Client: The target is the DNA sulfur modification protein DndE: MNTTLQTIDSIKLSEKQKQQLVRLKSKTGIENWNVLCRWALCMSLAEDSIPPVEEIPSDSNVEMSWKVFAGEYADVYLAVLREAYQKQSAHLEGVHFGDFLKLHLNRGISFSLSFPSYKCKGL

The starting binder is a nanobody, numbered sequentially along its chain: QLQLVESGGGLVQAGGSMRLSCAASGTILLRLMGWHRQAPGKQRELVAKIFLSVASYDDSVKGRFTISRDNTKNTVYLQMNSLKVEDTAVYYCAATNPLPEPGLYWGQGTQVTVSS

Here is the predicted structure of the unmutated complex.
């Protein structure tokens, strides 16, 4: 097991993800990209199942440092990611730690689009 | 408005064990949950916190205390073993807003007294 040097420098979104997050901003009323991304990441990490492996391009103009992404509780998010990666990496051969985050983020964005808004105004 | 209610405190002899519970009025799934304590004349200090499956602890309680959660009951626990007199404090349950955002919700506290 090699968990001691797993880090994330920055996260750059795909154009598809950017457009999905624009819809989520409208649906939820949440303005900050990092908050929406953290919600999405955690929804996927809360699932016991492994996200499907796919190529996720970094073709949008939306990029944030890990510090911006994770906010005040960056150590907590990193610990959760490392634990999940340790458990799931045997089924994700050839998937590096940074790509693992991208897979979960991608699935989490899809999950978030399909569930009722927790900040939705009534009407 | 999330409400938190602690229970399980009381008097215990040094070397003993005690389990605290914190029942939440709503889901705790995506919240950072924690236990803090405040001894007489001291500032409130973090004891343990948990988010999803990952827990962390203050150095003074590592190996003796265990934080855990039951999402179906919206309850967080603090198992305290090998208790010391210096663990005497009011213990408070805390929760963040979901996706840890600024803002904390606090319980009323439960007294833990460790006698020698």
């Amino acid at each position: 097991m090699n968990t001691t040097l797993q880090t994330i420098d920055s996260i750059k979104l795909s154009e598809k993800q950017k457009q999905q997050l624009v819809r989520l901003k409208s649906k939820t009323g949440i303005e900050n990209w990092n908050v929406l991304c953290r919600w999405a990441l955690c929804m996927s990490l809360a699932e016991d199942s492994i996200p499907p492996v796919e190529e996720i391009p970094s073709d949008s103009n939306v990029e944030m440092s890990w510090k911006v992404f994770a906010g005040e509780y960056a150590d907590v998010y990193l610990a959760v990611l490392r634990e999940a990666y340790q458990k799931q990496s045997a089924h994700l051969e050839g998937v590096h730690f940074g790509d693992f985050l991208k897979l979960h983020l991608n699935r989490g964005i899809s999950f978030s689009l399909s569930f009722p808004s927790y900040k939705c105004k009534g009407l | 408005q999330l409400q938190l209610v602690e229970s399980g405190g009381g008097l215990v002899q040094a070397g003993g064990s005690m389990r605290l519970s914190c029942a939440a009025s709503g889901t705790i799934l995506l919240r950072l949950m924690g236990w803090h304590r405040q001894a007489p004349g001291k500032q409130r200090e973090l004891v343990a916190k948990i988010f999803l499956s990952v827990a962390s602890y203050d150095d003074s309680v590592k190996g003796r205390f265990t934080i855990s959660r039951d999402n179906t009951k919206n309850t967080v626990y603090l198992q305290m073993n090998s208790l010391k007199v210096e663990d005497t404090a009011v213990y408070y349950c805390a929760a963040t807003n979901p996706l840890p955002e600024p803002g904390l919700y606090w319980g009323q506290g439960t007294q833990v007294t460790v006698s020698s």

What is the site like?

Consultant: It is mostly helical. The target offers nonpolar and aromatic side chains, including V35, W39, C42, V76, Y77 and V80, alongside charged R38, D75 and E83. Its loops add G71 to Y73 and K121 to L123. Every structure and outcome here is a computational prediction, not an assay result.

Client: Do L30→V in CDR1, with S53→G and V54→A in CDR2, help or hurt?

Consultant: They are predicted to hurt. All three shorten side chains, but neither this variant nor the start is placed reliably on the target, so contacts cannot say why.

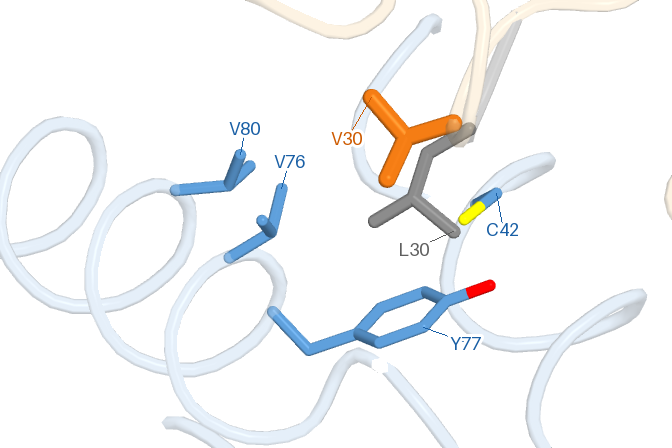
L30→V, with the old binder laid onto the new pose, shows the old side chain in gray, the new in orange and target C42, V76, Y77 and V80 in blue. Dashes in these pictures mark polar contacts in a single prediction; the text follows the consensus of the predictions, so the two can differ.

Client: What is the expected outcome of L32→Y in CDR1, relative to the start?

Consultant: Binding is likely impaired. The docking remains too uncertain to tell what the larger ring meets.

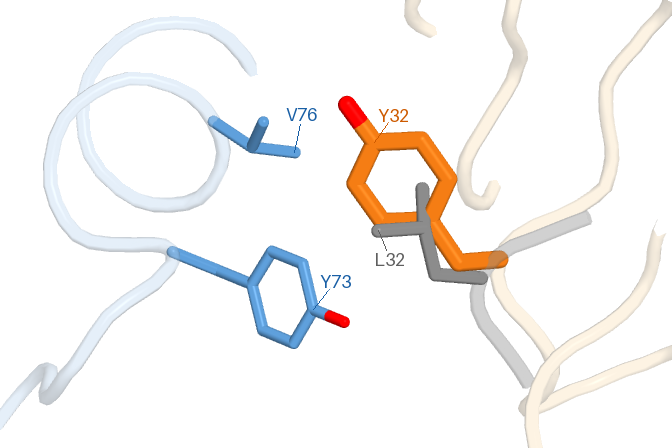
L32→Y is shown with target Y73 and V76.

Client: Does L30→M, with L99→Y and E101→W in CDR3, make the binder less effective?

Consultant: Yes, less effective, by prediction. Two added aromatics still yield no dependable binding mode to interpret, and the start remains the best design so far.

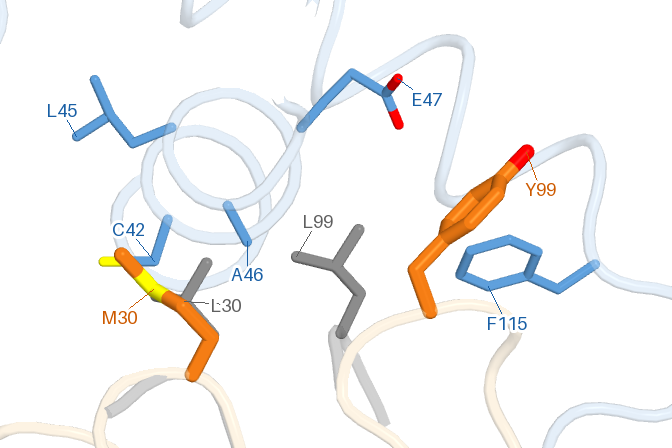
L99→Y and L30→M appear with target C42, L45, A46, E47 and F115, the old binder overlaid on the new pose.

Client: Is the version with P100→L in CDR3 a better binder?

Consultant: Yes, it is predicted to be better, and the edit is carried forward. A credible pose now appears, with L100 against target Y73 and V76. Leucine offers more nonpolar surface and a freer backbone than proline, and either could help.

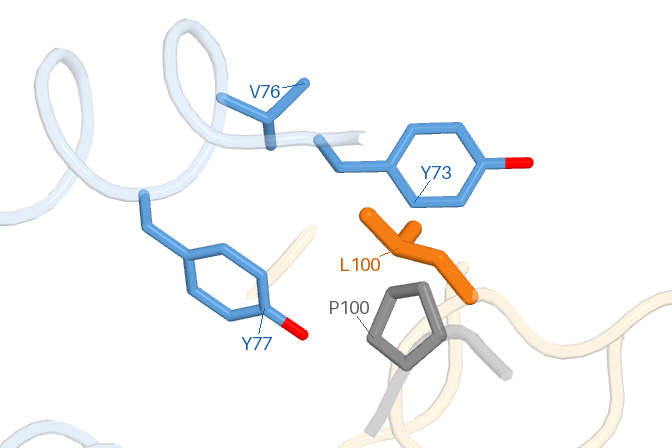
P100→L is shown with target Y73, V76 and Y77.

Client: Does adding L29→V and R31→F in CDR1, with V54→Y, enhance binding?

Consultant: Yes, it enhances predicted binding, and all three are kept. L29 lies against target M43 and A46, whereas V29 only grazes A46. R31 brushes target G122, while F31 finds no lasting partner. V54 meets target V80 and E83; Y54 covers A79 and V80 and makes a backbone hydrogen bond to E83.

The binder also shifts: L100 leaves target Y73 and V76, L32 and P98 settle against Y73, and P98 gains a backbone hydrogen bond to target Y77. No single edit can take the credit here.

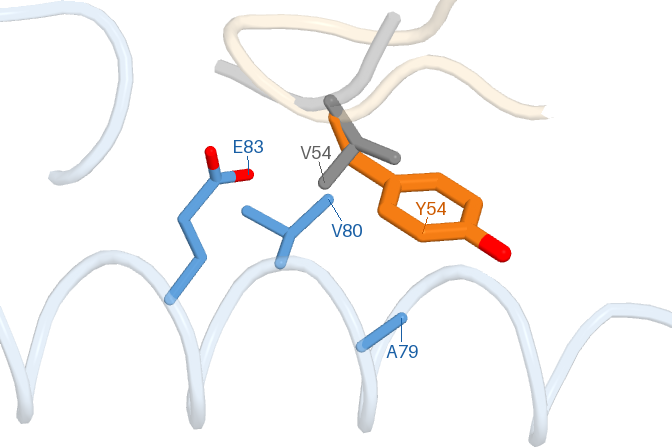
V54→Y is shown with target A79, V80 and E83.

Client: Do P98→L and L99→I in CDR3 help or hurt?

Consultant: They help greatly in the prediction, giving a new best design so far. L98 keeps proline's contact with target Y73 and its backbone hydrogen bond to Y77, and adds packing against Y77. I99 keeps leucine's contacts with target R38 and W39, including the backbone bond to R38, but trades Y77 for V35 and C42.

Binder E101 gains a salt bridge to target R38 and a hydrogen bond to the backbone of E72, despite sitting near E72's like charge. Binder F51 and L52 release target Y77 and V80, respectively. The pair plausibly seats CDR3 better on the helices.

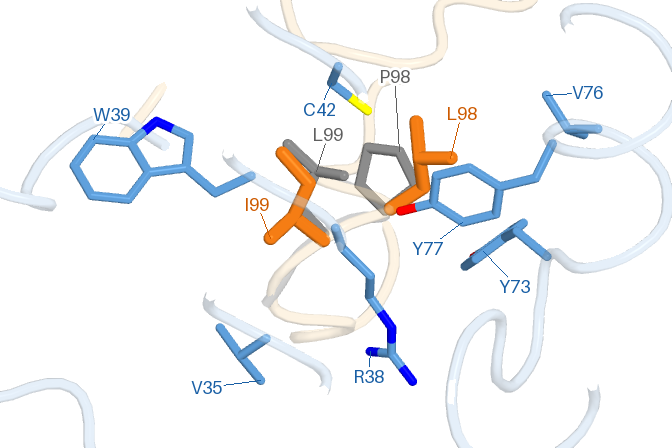
L99→I and P98→L are shown with target V35, R38, W39, C42, Y73, V76 and Y77.

Client: What is expected of Y54→V, relative to the best design so far?

Consultant: Binding is likely impaired. Valine still reaches target A79, V80 and E83, but the backbone hydrogen bond to E83 is gone. This isolates a benefit of tyrosine, whose ring may hold the loop where that bond can form.

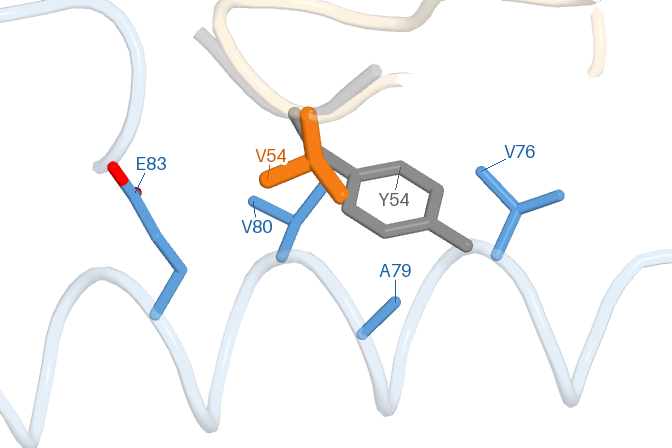
Y54→V is shown with target V76, A79, V80 and E83.

Client: Do S53→G, N97→Y and L100→F make the binder less effective?

Consultant: Yes, less effective, as modelled. S53 hydrogen-bonds to target E83, whereas glycine only skims E83 and K87. In CDR3, N97 bonds to the backbone of target L123, whereas tyrosine just brushes C120. Position 100 moves from target L123 to V35.

Binder L52 regains target V80, but L32 leaves target Y73 and E101 loses its salt bridge and hydrogen bond. Lost polar contacts are a plausible cause, though the edits cannot be separated.

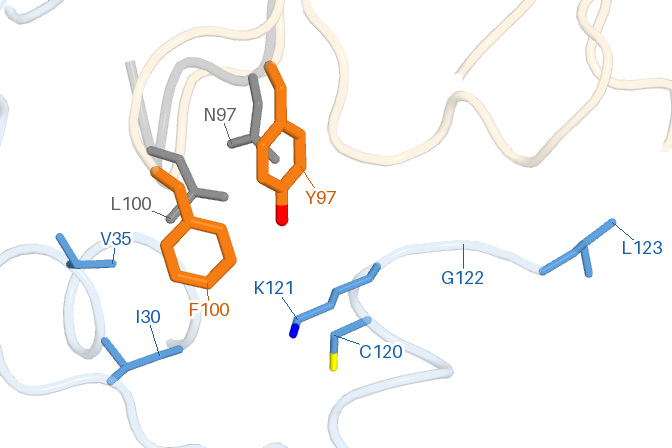
L100→F and N97→Y are shown with target I30, V35 and C120 to L123.

Client: Is the version with Y54→M and I99→M a better binder?

Consultant: No, it is predicted to be far poorer. M54 lies on target V76, A79 and V80 without tyrosine's backbone bond to E83. M99 keeps target R38, W39 and C42 but loses V35 and the backbone bond to R38. Binder S53 and E101 lose their polar bonds too, although L52 picks up target C42 and V80. Flexible methionines may supply nonpolar contact without holding the loops in place.

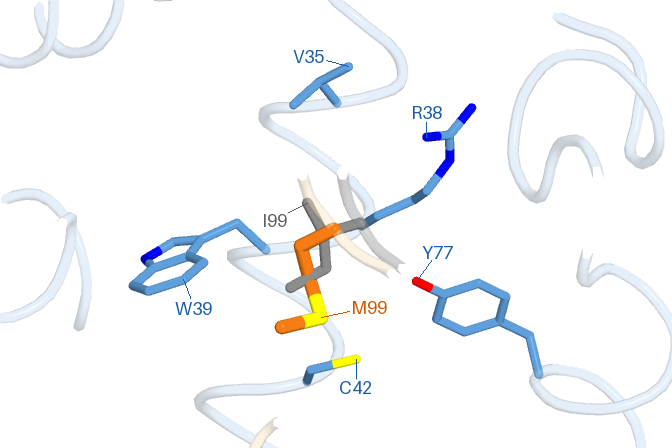
I99→M is shown with target V35, R38, W39, C42 and Y77.

Client: Does the variant with Y54→K and L98→T enhance binding?

Consultant: No, it sharply reduces predicted binding. Neither new residue holds a stable contact, so position 54 gives up target A79, V80 and E83, and position 98 gives up Y73 and Y77. The binder moves, breaking the F51 contact with target C42, the S53 hydrogen bond and the E101 salt bridge. A charged side chain and a small polar one probably suit these largely nonpolar patches poorly.

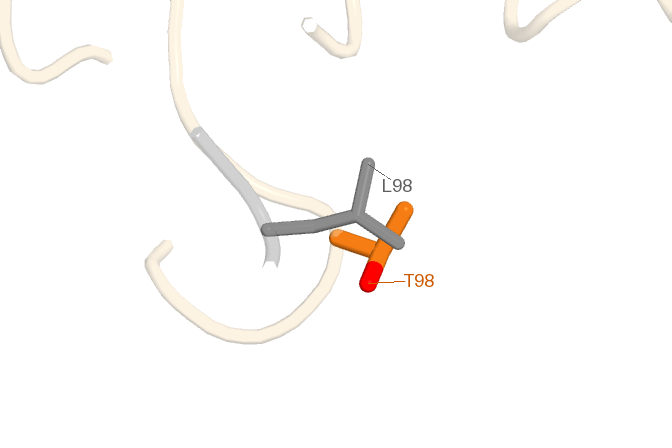
L98→T is shown with the old binder laid onto the new pose and no target residue near enough to draw.

Client: Does F31→R help or hurt?

Consultant: It is predicted to help, and it joins the best design so far. Phenylalanine only grazes target G122, while arginine hydrogen-bonds to the backbone of G122 and L123. Its guanidinium group can donate to backbone oxygens, as a phenyl ring cannot. The earlier variant containing R31→F may therefore have improved despite that edit.

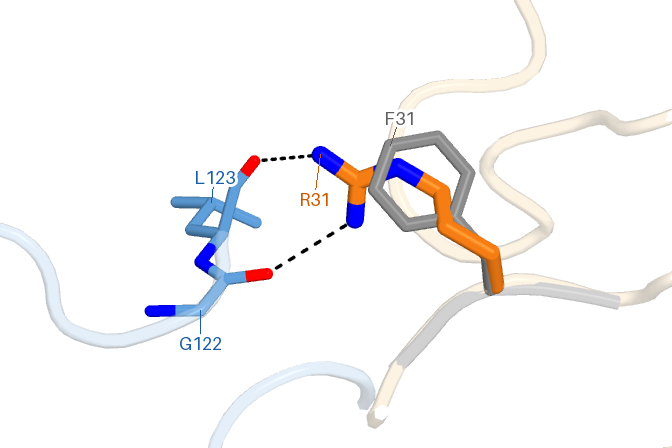
F31→R is shown with target G122 and L123.

Client: What is the expected outcome of Y54→V, P98 restored by L98→P, and I99→L together?

Consultant: Binding is likely much impaired. V54 loses target A79 and the backbone bond to E83. L98, which in the best design so far spans target Y73, V76 and Y77, gives way to a proline on W39. L99 loses target V35 and L123, and its backbone bond moves from R38 to Y77.

Binder R31 loses both its backbone partners, and new packing by L30, F51 and L52 apparently fails to compensate. CDR3 seems to sit differently across the site.

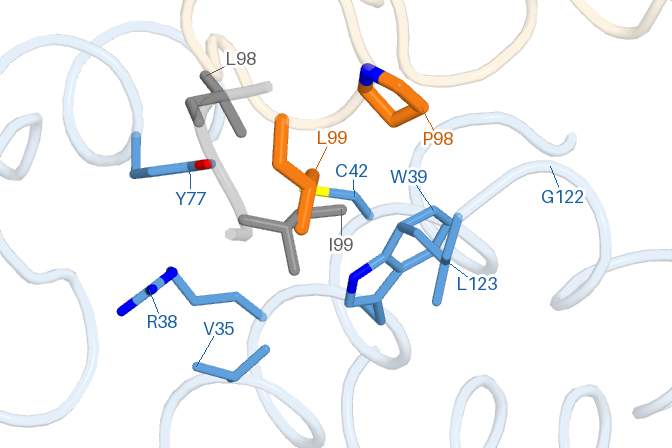
I99→L and L98→P are shown with target V35, R38, W39, C42, Y77, G122 and L123.

Client: Does I99→L alone make the binder less effective?

Consultant: Yes, far less effective, by prediction. Leucine retains target R38 and W39 and the backbone bond to R38, but loses V35, C42 and L123. Binder L30 and L100 come away from target G122 and L123, and the E101 salt bridge breaks. The two side chains are isomers, so shape is the likely reason: isoleucine branches nearer the backbone, which seems to fit here.

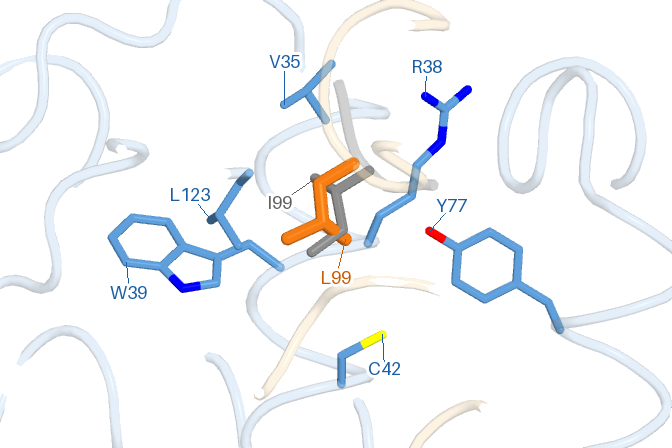
I99→L is shown with target V35, R38, W39, C42, Y77 and L123.

Client: Is the version with L98→F and I99→L better than the best design so far?

Consultant: No, it is computed to be a far poorer binder. Both residues are left touching only target W39, without their backbone bonds to Y77 and R38. Binder L30 moves from target G122 to W39, F51 gains target Y77, and R31 loses its hydrogen bonds. Since I99→L is very costly alone, phenylalanine's share is unclear.

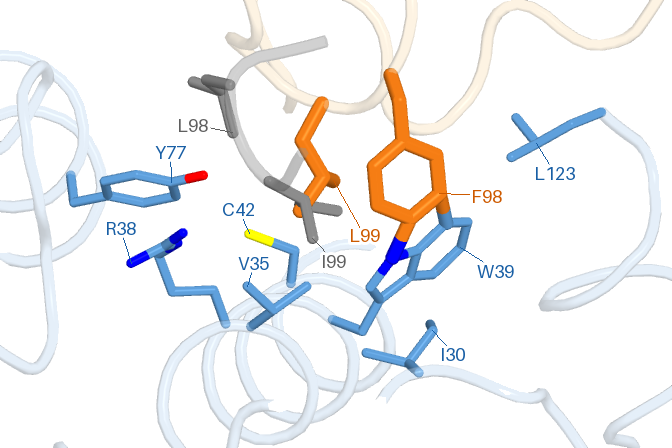
I99→L and L98→F are shown with target I30, V35, R38, W39, C42, Y77 and L123.

Client: Does T96→L in CDR3 enhance binding?

Consultant: No, it reduces modelled binding. Either residue rests against target Y73, but with leucine, binder L32 loses Y73 and I99 loses target V35. The larger side chain may displace its neighbours while gaining no new partner.

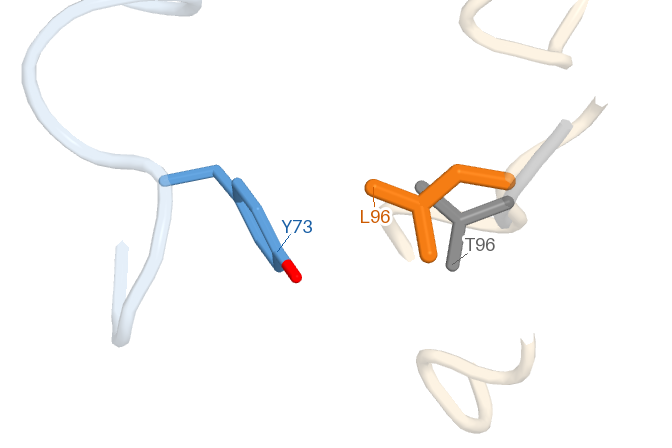
T96→L is shown with target Y73.

Client: Does L100→D help or hurt?

Consultant: It is predicted to hurt badly. Leucine sits against target L123, whereas aspartate only skims V35 and R38. Binder L30 loses target G122 and N97 loses its bond to the L123 backbone, while E101 adds a contact with target G71. Replacing a nonpolar contact with a charge probably loosens the hold on the target's C-terminal end.

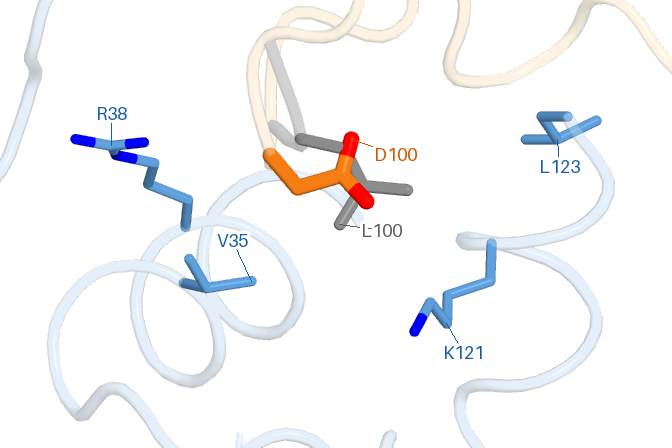
L100→D is shown with target V35, R38, K121 and L123.

Client: What is expected of R31→Y?

Consultant: Binding is likely impaired. Arginine's hydrogen bonds to the backbone of target G122 and L123 give way to a glancing contact with G122. Tyrosine behaves much like phenylalanine here, suggesting that its hydroxyl cannot stand in for arginine's flexible reach and multiple donors.

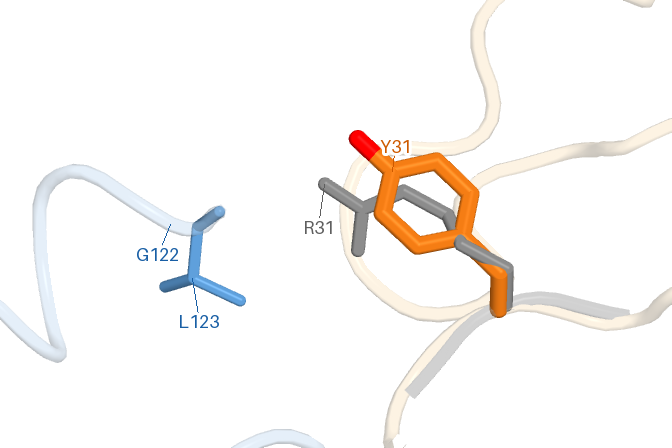
R31→Y is shown with target G122 and L123.

Client: Which design is best overall?

Consultant: The one carrying L29→V, V54→Y, P98→L, L99→I and P100→L, with R31 as in the start. Its interface is confidently modelled, and its predicted binding is far better than the start's: QLQLVESGGGLVQAGGSMRLSCAASGTIVLRLMGWHRQAPGKQRELVAKIFLSYASYDDSVKGRFTISRDNTKNTVYLQMNSLKVEDTAVYYCAATNLILEPGLYWGQGTQVTVSS

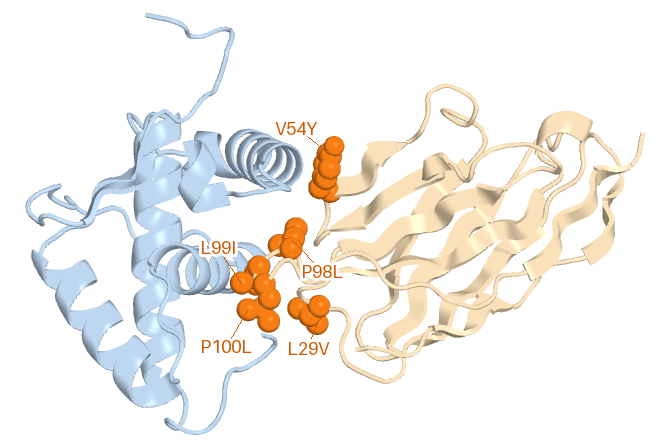
The whole final complex shows the target in pale blue, the binder in pale orange and side chains that differ from the start as orange spheres.

Client: What does this target want from a binder?

Consultant: The predictions favor a precisely shaped, nonpolar CDR3. The clearest preference is isoleucine at 99, against target V35, R38, W39, C42 and L123. Leucine at 98 covers target Y73, V76 and Y77, though no variant isolates it, and leucine at 100 meets target L123. In CDR2, tyrosine at 54 suits target A79 and V80.

Around that core they favor polar partners: binder R31 and N97 for the target's C-terminal backbone, S53 for target E83, and E101 for target R38. The final model also has binder K49 paired with target D75, and F51 on target C42, V76 and V80, though neither is varied.

They disfavor leucine at 99 or 96, aspartate at 100, valine at 54 and aromatics at 31. Combinations that put lysine or threonine on the nonpolar patches, or strip the hydrogen-bonding side chains from 53 and 97, also fare worse in prediction.